Designing a nanobody against UPF0346 protein PEPE_1063

The starting design is a nanobody (VHH) of 121 residues with no reliably predicted position on its target, the UPF0346 protein PEPE_1063. Every structure and every verdict on binding here comes from computation, not from experiment.

Target sequence, possibly one domain of the protein: MKKSFFEYLMTQRNPQPNNEVEEFANQAFFDQVFPKQSRDFDEISKYLELNAGYLQSMSIFDSAWQRYLESEQF

Starting design: QVQLVESGGGMVQPGGSLRLSCAASGFTFSNHGMHWVRRAPGKGPEWVSTISRSGSITSYADSVEGRFTISRDNAKNTLYLQMNSLKPEDTALYYCAKKELTPGGLPEFYWGQGTQVTVSS

This is the structural model for those sequences.
């Protein structure tokens, strides 16, 4: 079954984060209004641009998204 | 500590213009979407406008669209609202606001003391 981006991101959580994607995952876990069922890049990108003060840079989202796409291709 | 300080309000005639400013401190301004909210006498708060952290996405209440322009300068930690073609109905105390997620994940809004805008002949 295909995962949403949020479901993928939650697999990237790490109590001792080694990179910015893991930090993003840790912070997004507490974001109760994240569009958790979405697989739509534009919808999630707009959401983060408007609401995700915890995200240091949108480039972190771009990196997480690329990892998500790679996890879904195989 | 989060601080939001609004300024630029005043009295103007209908059809006039004002530019509101909001000086932000105590948080990384460039990471947050920002909002303008107004409260008319005897009324509850009314959302006016929202701008994304980069400024690339803006939205407006129907009552102000086409007359008001939200903008930001992330280098100066400042949010703006250009208000043109002002009407008596725009008379209100204007606040800038930021959304913050609590540890429980529910949104919490911070706003300043507001700046008064009065539109009358």
């Amino acid at each position: 079954m295909k995962k949403s981006f949020f479901e993928y991101l939650m697999t990237q959580r790490n109590p001792q984060p080694n990179n910015e994607v893991e930090e993003f995952a840790n912070q997004a876990f507490f974001d109760q209004v994240f569009p958790k069922q979405s697989r739509d890049f534009d919808e999630i990108s707009k959401y983060l641009e408007l609401n995700a003060g915890y995200l240091q840079s949108m480039s972190i989202f771009d990196s997480a998204w690329q990892r998500y796409l790679e996890s879904e291709q195989f | 500590q989060v601080q939001l300080v609004e300024s630029g309000g005043g009295m103007v005639q209908p059809g006039g213009s004002l530019r509101l400013s909001c000086a932000a401190s105590g948080f990384t301004f460039s990471n947050h979407g920002m909002h303008w909210v107004r409260r008319a006498p005897g009324k509850g708060p009314e959302w006016v406008s929202t701008i994304s952290r980069s400024g690339s996405i803006t939205s407006y209440a129907d009552s102000v669209e086409g007359r008001f322009t939200i903008s930001r300068d992330n280098a100066k930690n400042t949010l703006y609202l250009q208000m043109n073609s002002l009407k008596p109905e725009d008379t209100a105390l204007y606040y800038c606001a930021k959304k913050e997620l609590t540890p429980g994940g529910l949104p919490e809004f911070y706003w300043g003391q507001g700046t008064q805008v009065t539109v009358s002949s």

Residues are numbered sequentially along each chain, not by an antibody scheme. Target residues are always marked as such, and all others belong to the binder, whose three binding loops are CDR1, CDR2 and CDR3. Each design is made from the running best, initially the starting design, and compared with it.

Problem: How does N31M, in CDR1, affect predicted binding?

Solution: The design is expected to be a weaker binder. A small polar amide gives way to a flexible hydrophobic chain, but neither version has a dependable placement on the target, so no contact explains the drop. N31 stays.

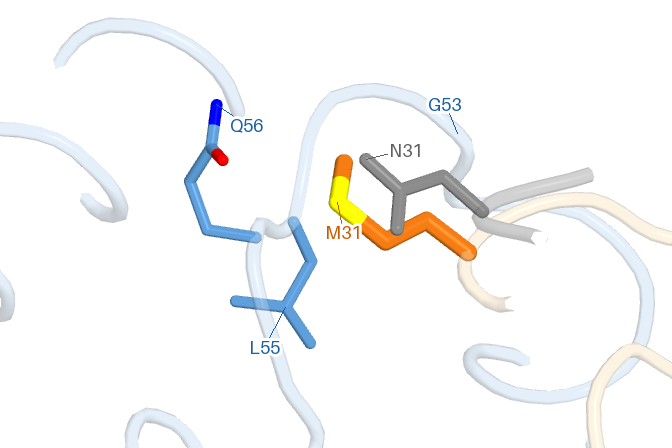
N31M is shown near target G53, L55 and Q56, with the old side chain gray, the new one orange and target residues blue. These views use one predicted model apiece and draw its polar contacts as dashes; the text follows the consensus of the predictions, so the two can differ.

Problem: What does G33V do in the same loop?

Solution: It is predicted to diminish binding, and is dropped. Valine adds a branched side chain and restricts a backbone that glycine leaves flexible. With the binder's position still uncertain, neither effect can be tied to the result.

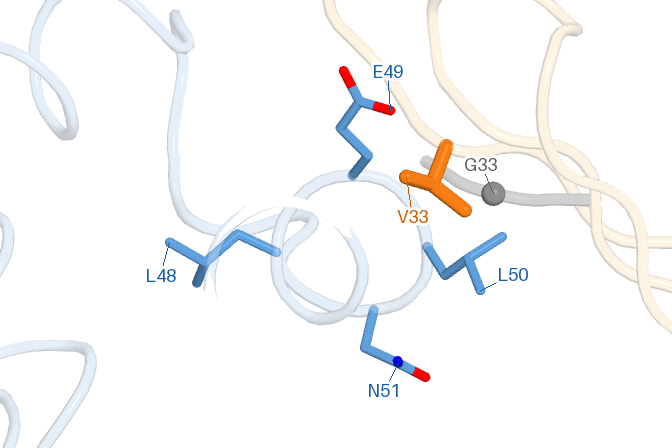
G33V is shown with target L48, E49, L50 and N51.

Problem: How does R53W/L101R, spanning CDR2 and CDR3, compare?

Solution: It comes out behind in the prediction. CDR2 trades a positive charge for a large aromatic ring, while CDR3 trades a hydrophobic side chain for a positive charge. There are no trustworthy contacts to interpret, and the starting design remains the running best.

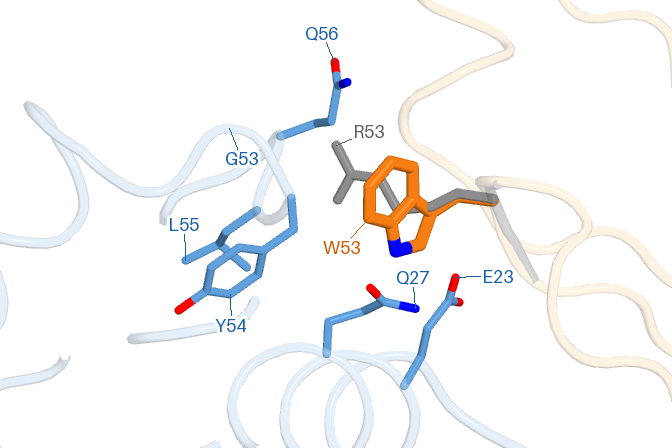
An overlay shows R53W with target E23, Q27 and G53 through Q56.

Problem: What follows from P103S/G105E in CDR3?

Solution: This design is a poorer predicted binder and is set aside. Replacing proline and glycine changes which shapes the loop can adopt, and glutamate adds a negative charge. The complex remains poorly defined, leaving the cause open.

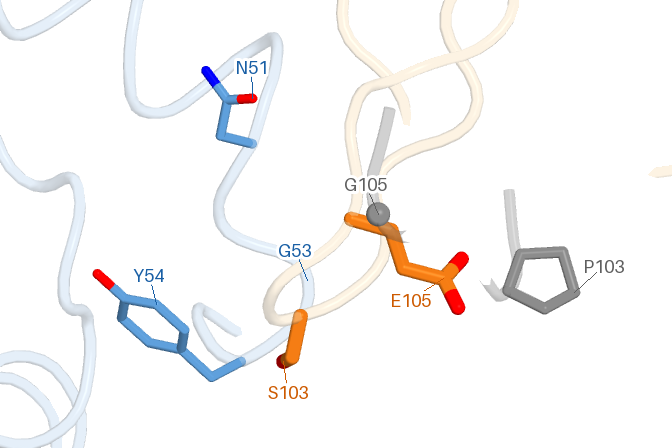
An overlay shows P103S/G105E with target N51, G53 and Y54.

Problem: What happens with G33A/G104L, in CDR1 and CDR3?

Solution: The design is predicted to bind more tightly and becomes the running best. The binder now takes up a credible position, with the methyl group of A33 against target L50 and L104 grazing target Q32. A small hydrophobic contact and the stiffening from replacing two glycines may both help, but neither mutation can be credited alone.

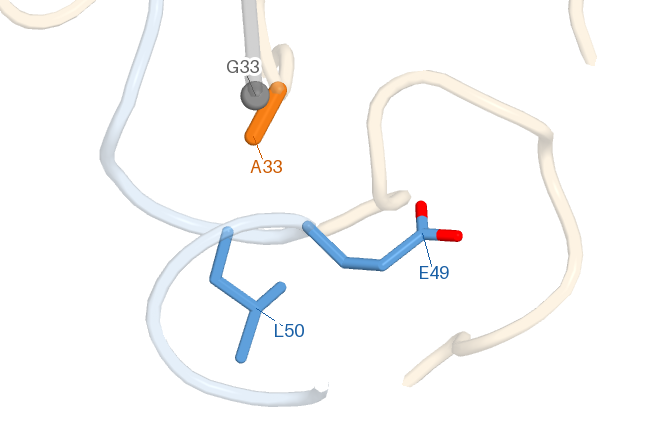
G33A is shown with target E49 and L50.

Problem: How does N31R/S56T/T58I, across CDR1 and CDR2, fare?

Solution: It comes out ahead in the prediction, and all three mutations carry forward. R31 lies against target G53 and Q56, as asparagine does. Position 56 still only brushes target E49, and position 58 has no lasting contact either way. The gains appear nearby: R53 adds a hydrogen bond to the backbone of target Q56, and I57 settles against target E49. The benefit may therefore be indirect, through the seating of CDR2.

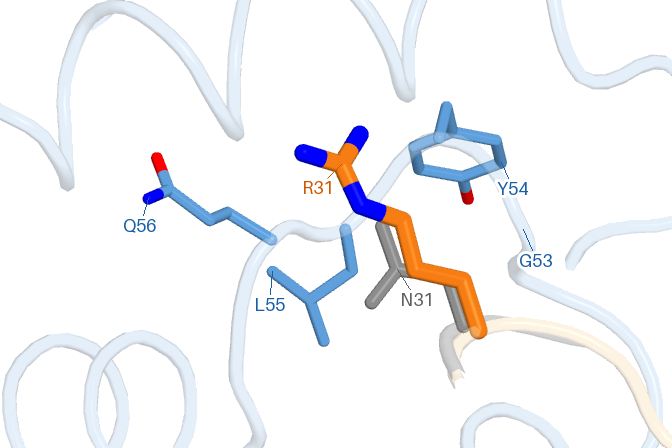
N31R is shown with target G53, Y54, L55 and Q56.

Problem: What is the effect of T50Y/R53N/K99S, in CDR2 and CDR3?

Solution: The design is expected to be a far weaker binder and is discarded. In the running best, T50 skims target L50, R53 hydrogen-bonds to the backbone of target A52, L55 and Q56, and K99 hydrogen-bonds to target N51. After the change, the binder cannot be placed reliably. Asparagine and serine are probably too short to keep those bonds, and tyrosine may crowd the interface.

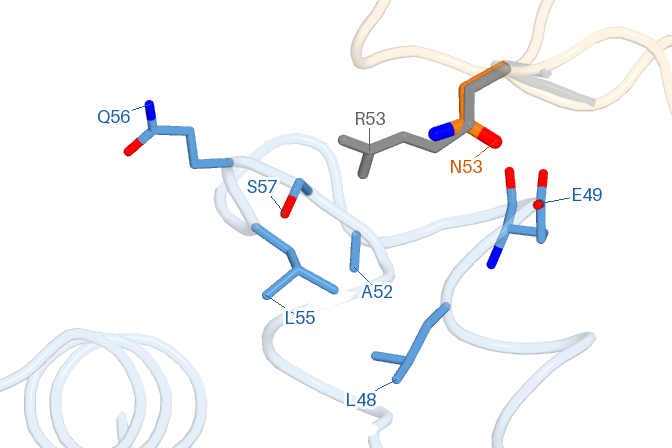
An overlay shows R53N with target residues including E49, A52, L55 and Q56.

Problem: Where does R31L/L104F/G105A, in CDR1 and CDR3, stand?

Solution: It is predicted to bind more weakly and is not kept. L31 retains the contacts with target G53 and Q56, F104 leans on target F29 and F30, and P103 also reaches target F30. However, the backbone hydrogen bond from position 105 to target Q32 fades to a light touch. Also lost are the bond from R53 to target Q56, the backbone bond from S54 to target E49, and the contact of L101 with target D31. The added aromatic packing apparently fails to repay these losses.

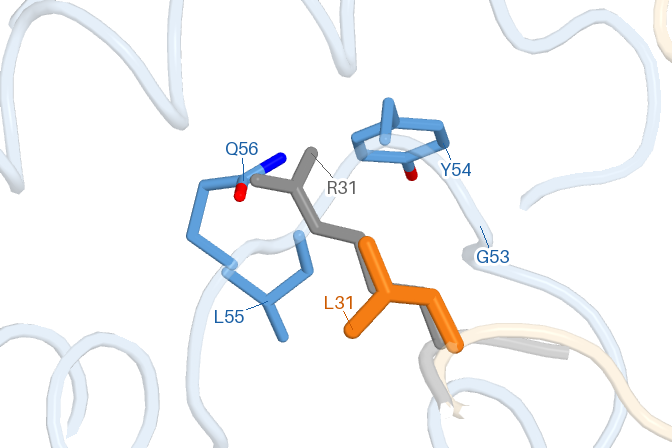
R31L is shown with target G53 through Q56.

Problem: What does R53E do on its own in CDR2?

Solution: It is predicted to diminish binding sharply, so R53 stays. Arginine rests against target E49, shares a main-chain hydrogen bond with it, and bonds to the backbone of target A52, L55 and Q56. With glutamate, the binder loses its defined position. This shorter, negative side chain cannot donate hydrogen bonds to backbone carbonyls and may also be repelled by target E49.

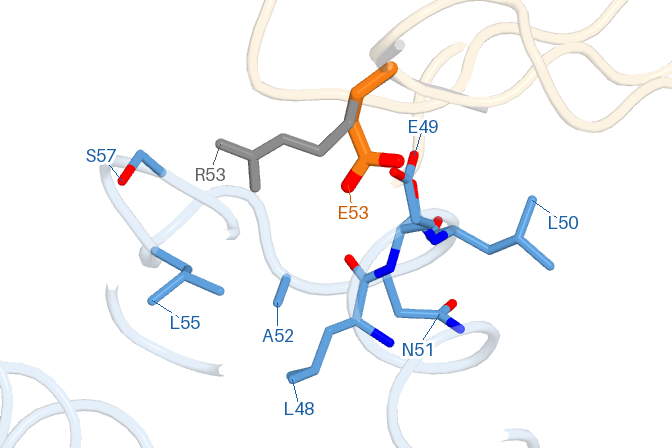
An overlay shows R53E with target L48 through A52, L55 and S57.

Problem: How does I57W/G105I, in CDR2 and CDR3, compare?

Solution: It comes out behind in the prediction, and neither mutation is kept. I57 meets target K46, E49 and L50, whereas tryptophan keeps only the first two. I105 loses glycine's backbone bond to target Q32, L106 and P107 let go of target Q32 and V33, and L101 shifts from target D31 to target N51. The pattern suggests that CDR3 is displaced.

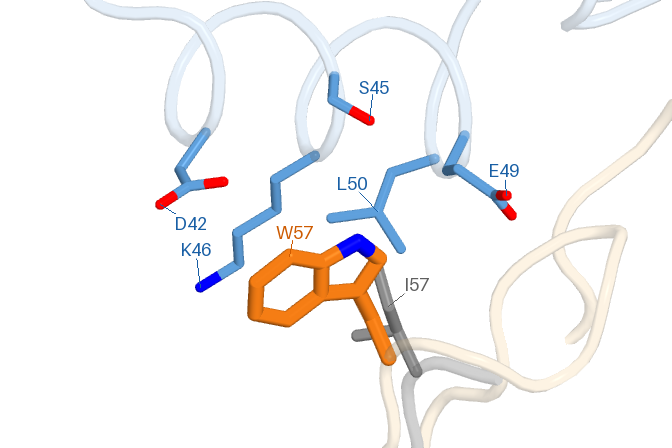
I57W is shown with target D42, S45, K46, E49 and L50.

Problem: What does P103Y change in CDR3?

Solution: Predicted binding stays about the same. Neither proline nor tyrosine holds a contact with the target, which may be why so different a side chain is tolerated. The running best keeps P103.

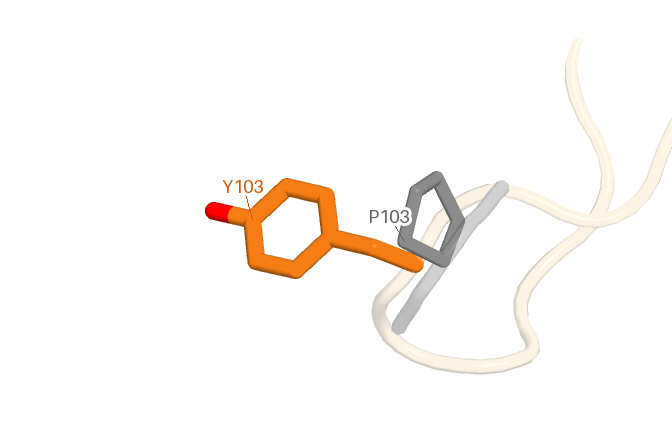
P103Y is shown, with no target residue close enough to draw.

Problem: What follows from T50N/L104K, in CDR2 and CDR3?

Solution: The design is a much poorer predicted binder and is dropped. N50 grazes target L50 just as threonine does, and K104 turns a faint contact with target Q32 into a backbone hydrogen bond. These contacts do not explain the large loss.

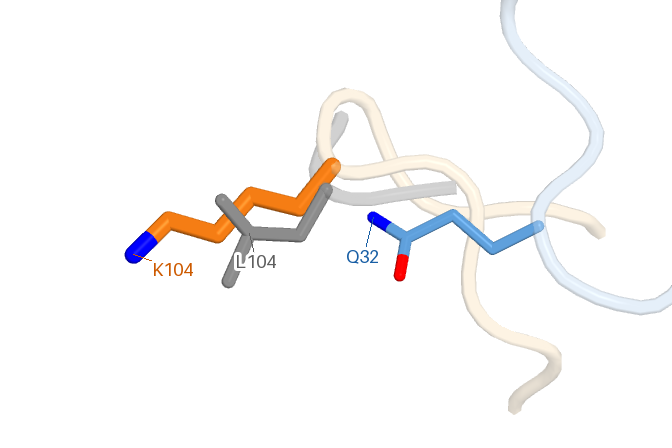
L104K is shown with target Q32.

Problem: How does A33V/G105F, in CDR1 and CDR3, fare?

Solution: It is predicted to bind far more weakly, and the running best stands. Beforehand, A33 sits against target L50 and G105 bonds backbone to backbone with target Q32. Afterwards, no dependable arrangement emerges. Both mutations add bulk where the chains come close, so either could cause crowding.

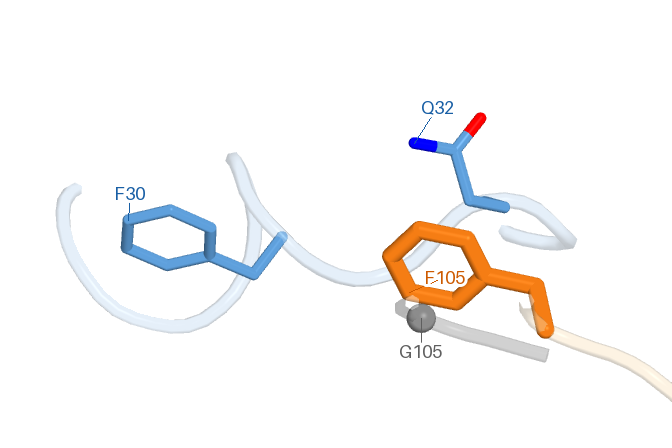
An overlay shows G105F with target F30 and Q32.

Problem: What is the effect of H32F in CDR1?

Solution: The design is expected to be a stronger binder and becomes the running best. Both rings lie against target G53, so the partner is unchanged. Glycine leaves its backbone exposed, and the larger, less polar phenylalanine ring may cover that surface better.

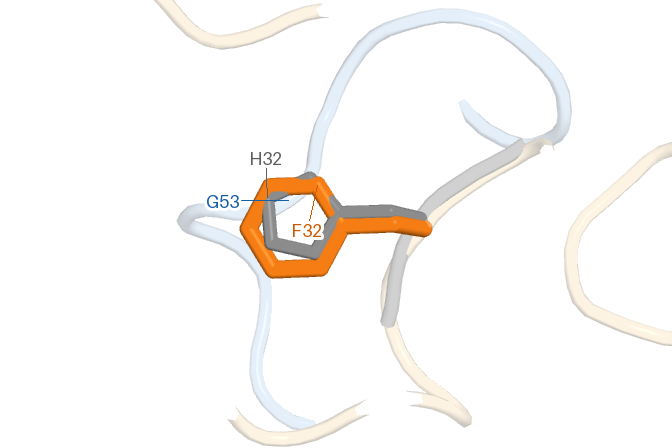
H32F is shown with target G53.

Problem: What does A33V do on its own in CDR1?

Solution: It comes out far behind in the prediction, so A33 stays. Alanine nestles against target L50, while valine leaves the binder without a clear position. Since valine also trails glycine in the starting design, this site seems to have room for a methyl group but not for a branched side chain.

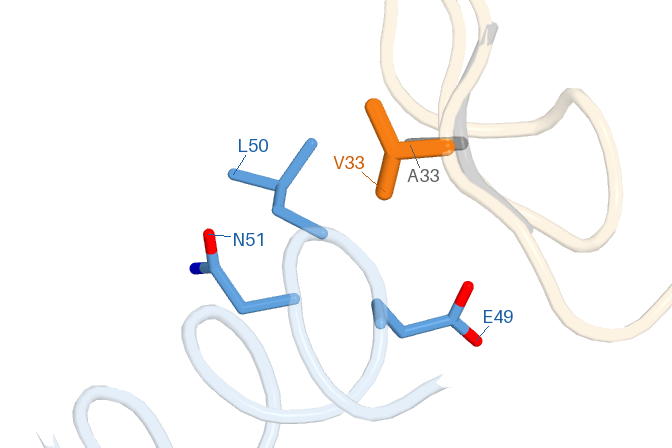
An overlay shows A33V with target E49, L50 and N51.

Problem: What happens with S52L/L101H, in CDR2 and CDR3?

Solution: The pair is predicted to diminish binding greatly and is discarded. In the running best, S52 touches and hydrogen-bonds to target E49, and L101 rests on target D31 and Y54. The new design cannot be placed with confidence. Leucine lacks serine's hydroxyl, and histidine is more polar than the leucine it replaces, so either mutation could be responsible.

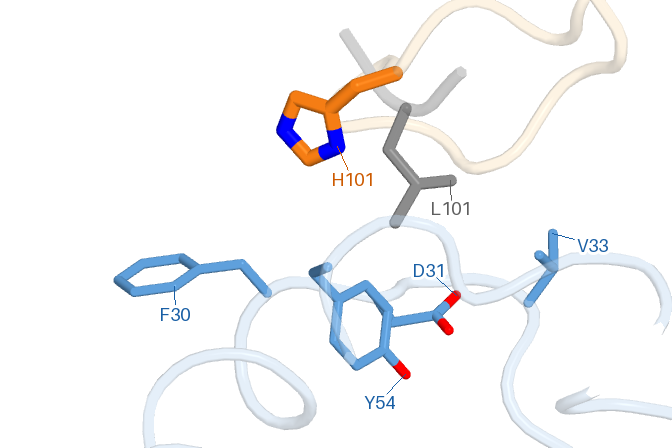
An overlay shows L101H with target F30, D31, V33 and Y54.

Problem: How does P103Y in CDR3 compare, now that F32 is present?

Solution: It comes out roughly level in the prediction. Position 103 again makes no persistent target contact with either side chain, and the running best is unchanged.

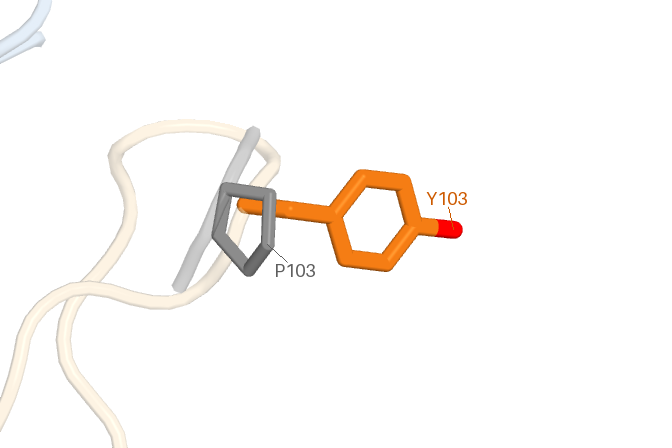
P103Y is shown without target residues, as none is near enough.

Problem: What follows from T102N/P103Y in CDR3?

Solution: The pair is predicted to boost binding, and both mutations are kept. Neither position holds on to the target before or after, so contacts do not account for the gain. Because P103Y alone is about neutral in the same background, T102N appears to make the difference, by itself or together with the tyrosine, perhaps through the shape of the loop.

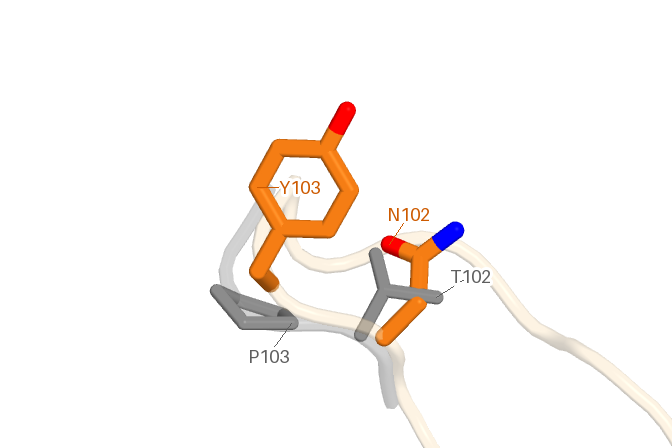
T102N/P103Y is shown, with no target residue within drawing range.

Problem: Where does F32Y/G55S, in CDR1 and CDR2, stand?

Solution: Its predicted binding is about equal to that of the running best, and it is not adopted. Y32 covers target G53 as phenylalanine does, and position 55 still has no stable contact. R53 gains a contact with target M58 and T56 a hydrogen bond to target E49, but these additions bring no clear advantage.

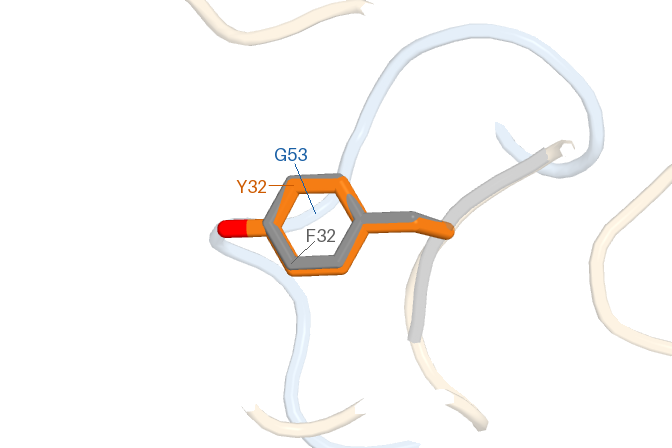
F32Y is shown with target G53.

The overall best design carries N31R/H32F/G33A/S56T/T58I/T102N/P103Y/G104L. It is expected to be a far stronger binder than the starting design, although its modelled interface is only moderately certain.

Final design: QVQLVESGGGMVQPGGSLRLSCAASGFTFSRFAMHWVRRAPGKGPEWVSTISRSGTIISYADSVEGRFTISRDNAKNTLYLQMNSLKPEDTALYYCAKKELNYLGLPEFYWGQGTQVTVSS

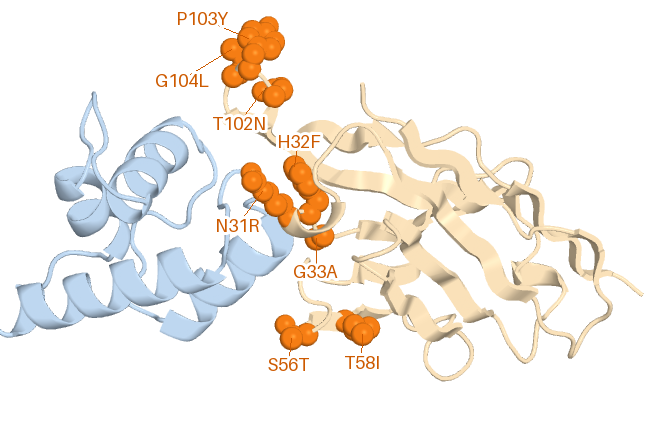
The whole final complex is shown with the target pale blue, the binder pale orange and the side chains that differ from the start as orange spheres.

The predictions favor a binder that grips the helical target residues K46, E49, L50 and N51 and the loop after them, while CDR3 also reaches target D31, Q32 and V33. CDR2 supplies the polar core. Position 53 suits arginine, a long hydrogen-bond donor that reaches the backbone of target A52, L55 and Q56. The small hydroxyl residues S52 and S54 bond to target E49, and I57 lies along target K46 and E49.

In CDR1, the predictions favor alanine at 33 against target L50 and a six-membered aromatic ring at 32 over target G53, with R31 alongside. In CDR3, they favor K99 as a donor to target N51, hydrophobic L101 against target D31 and Y54, and glycine at 105 for the backbone bond to target Q32, supported by L106 and P107. Positions 102 and 103 accept change and can matter without a direct contact.

The clearest things to avoid are a negative charge at 53 and branched bulk at 33, since R53E and A33V each cause a large predicted loss alone. Every design that replaces T50, S52, K99, L101 or G105 also falls behind in the prediction, though always alongside other mutations, so the case for preserving each of them is less direct.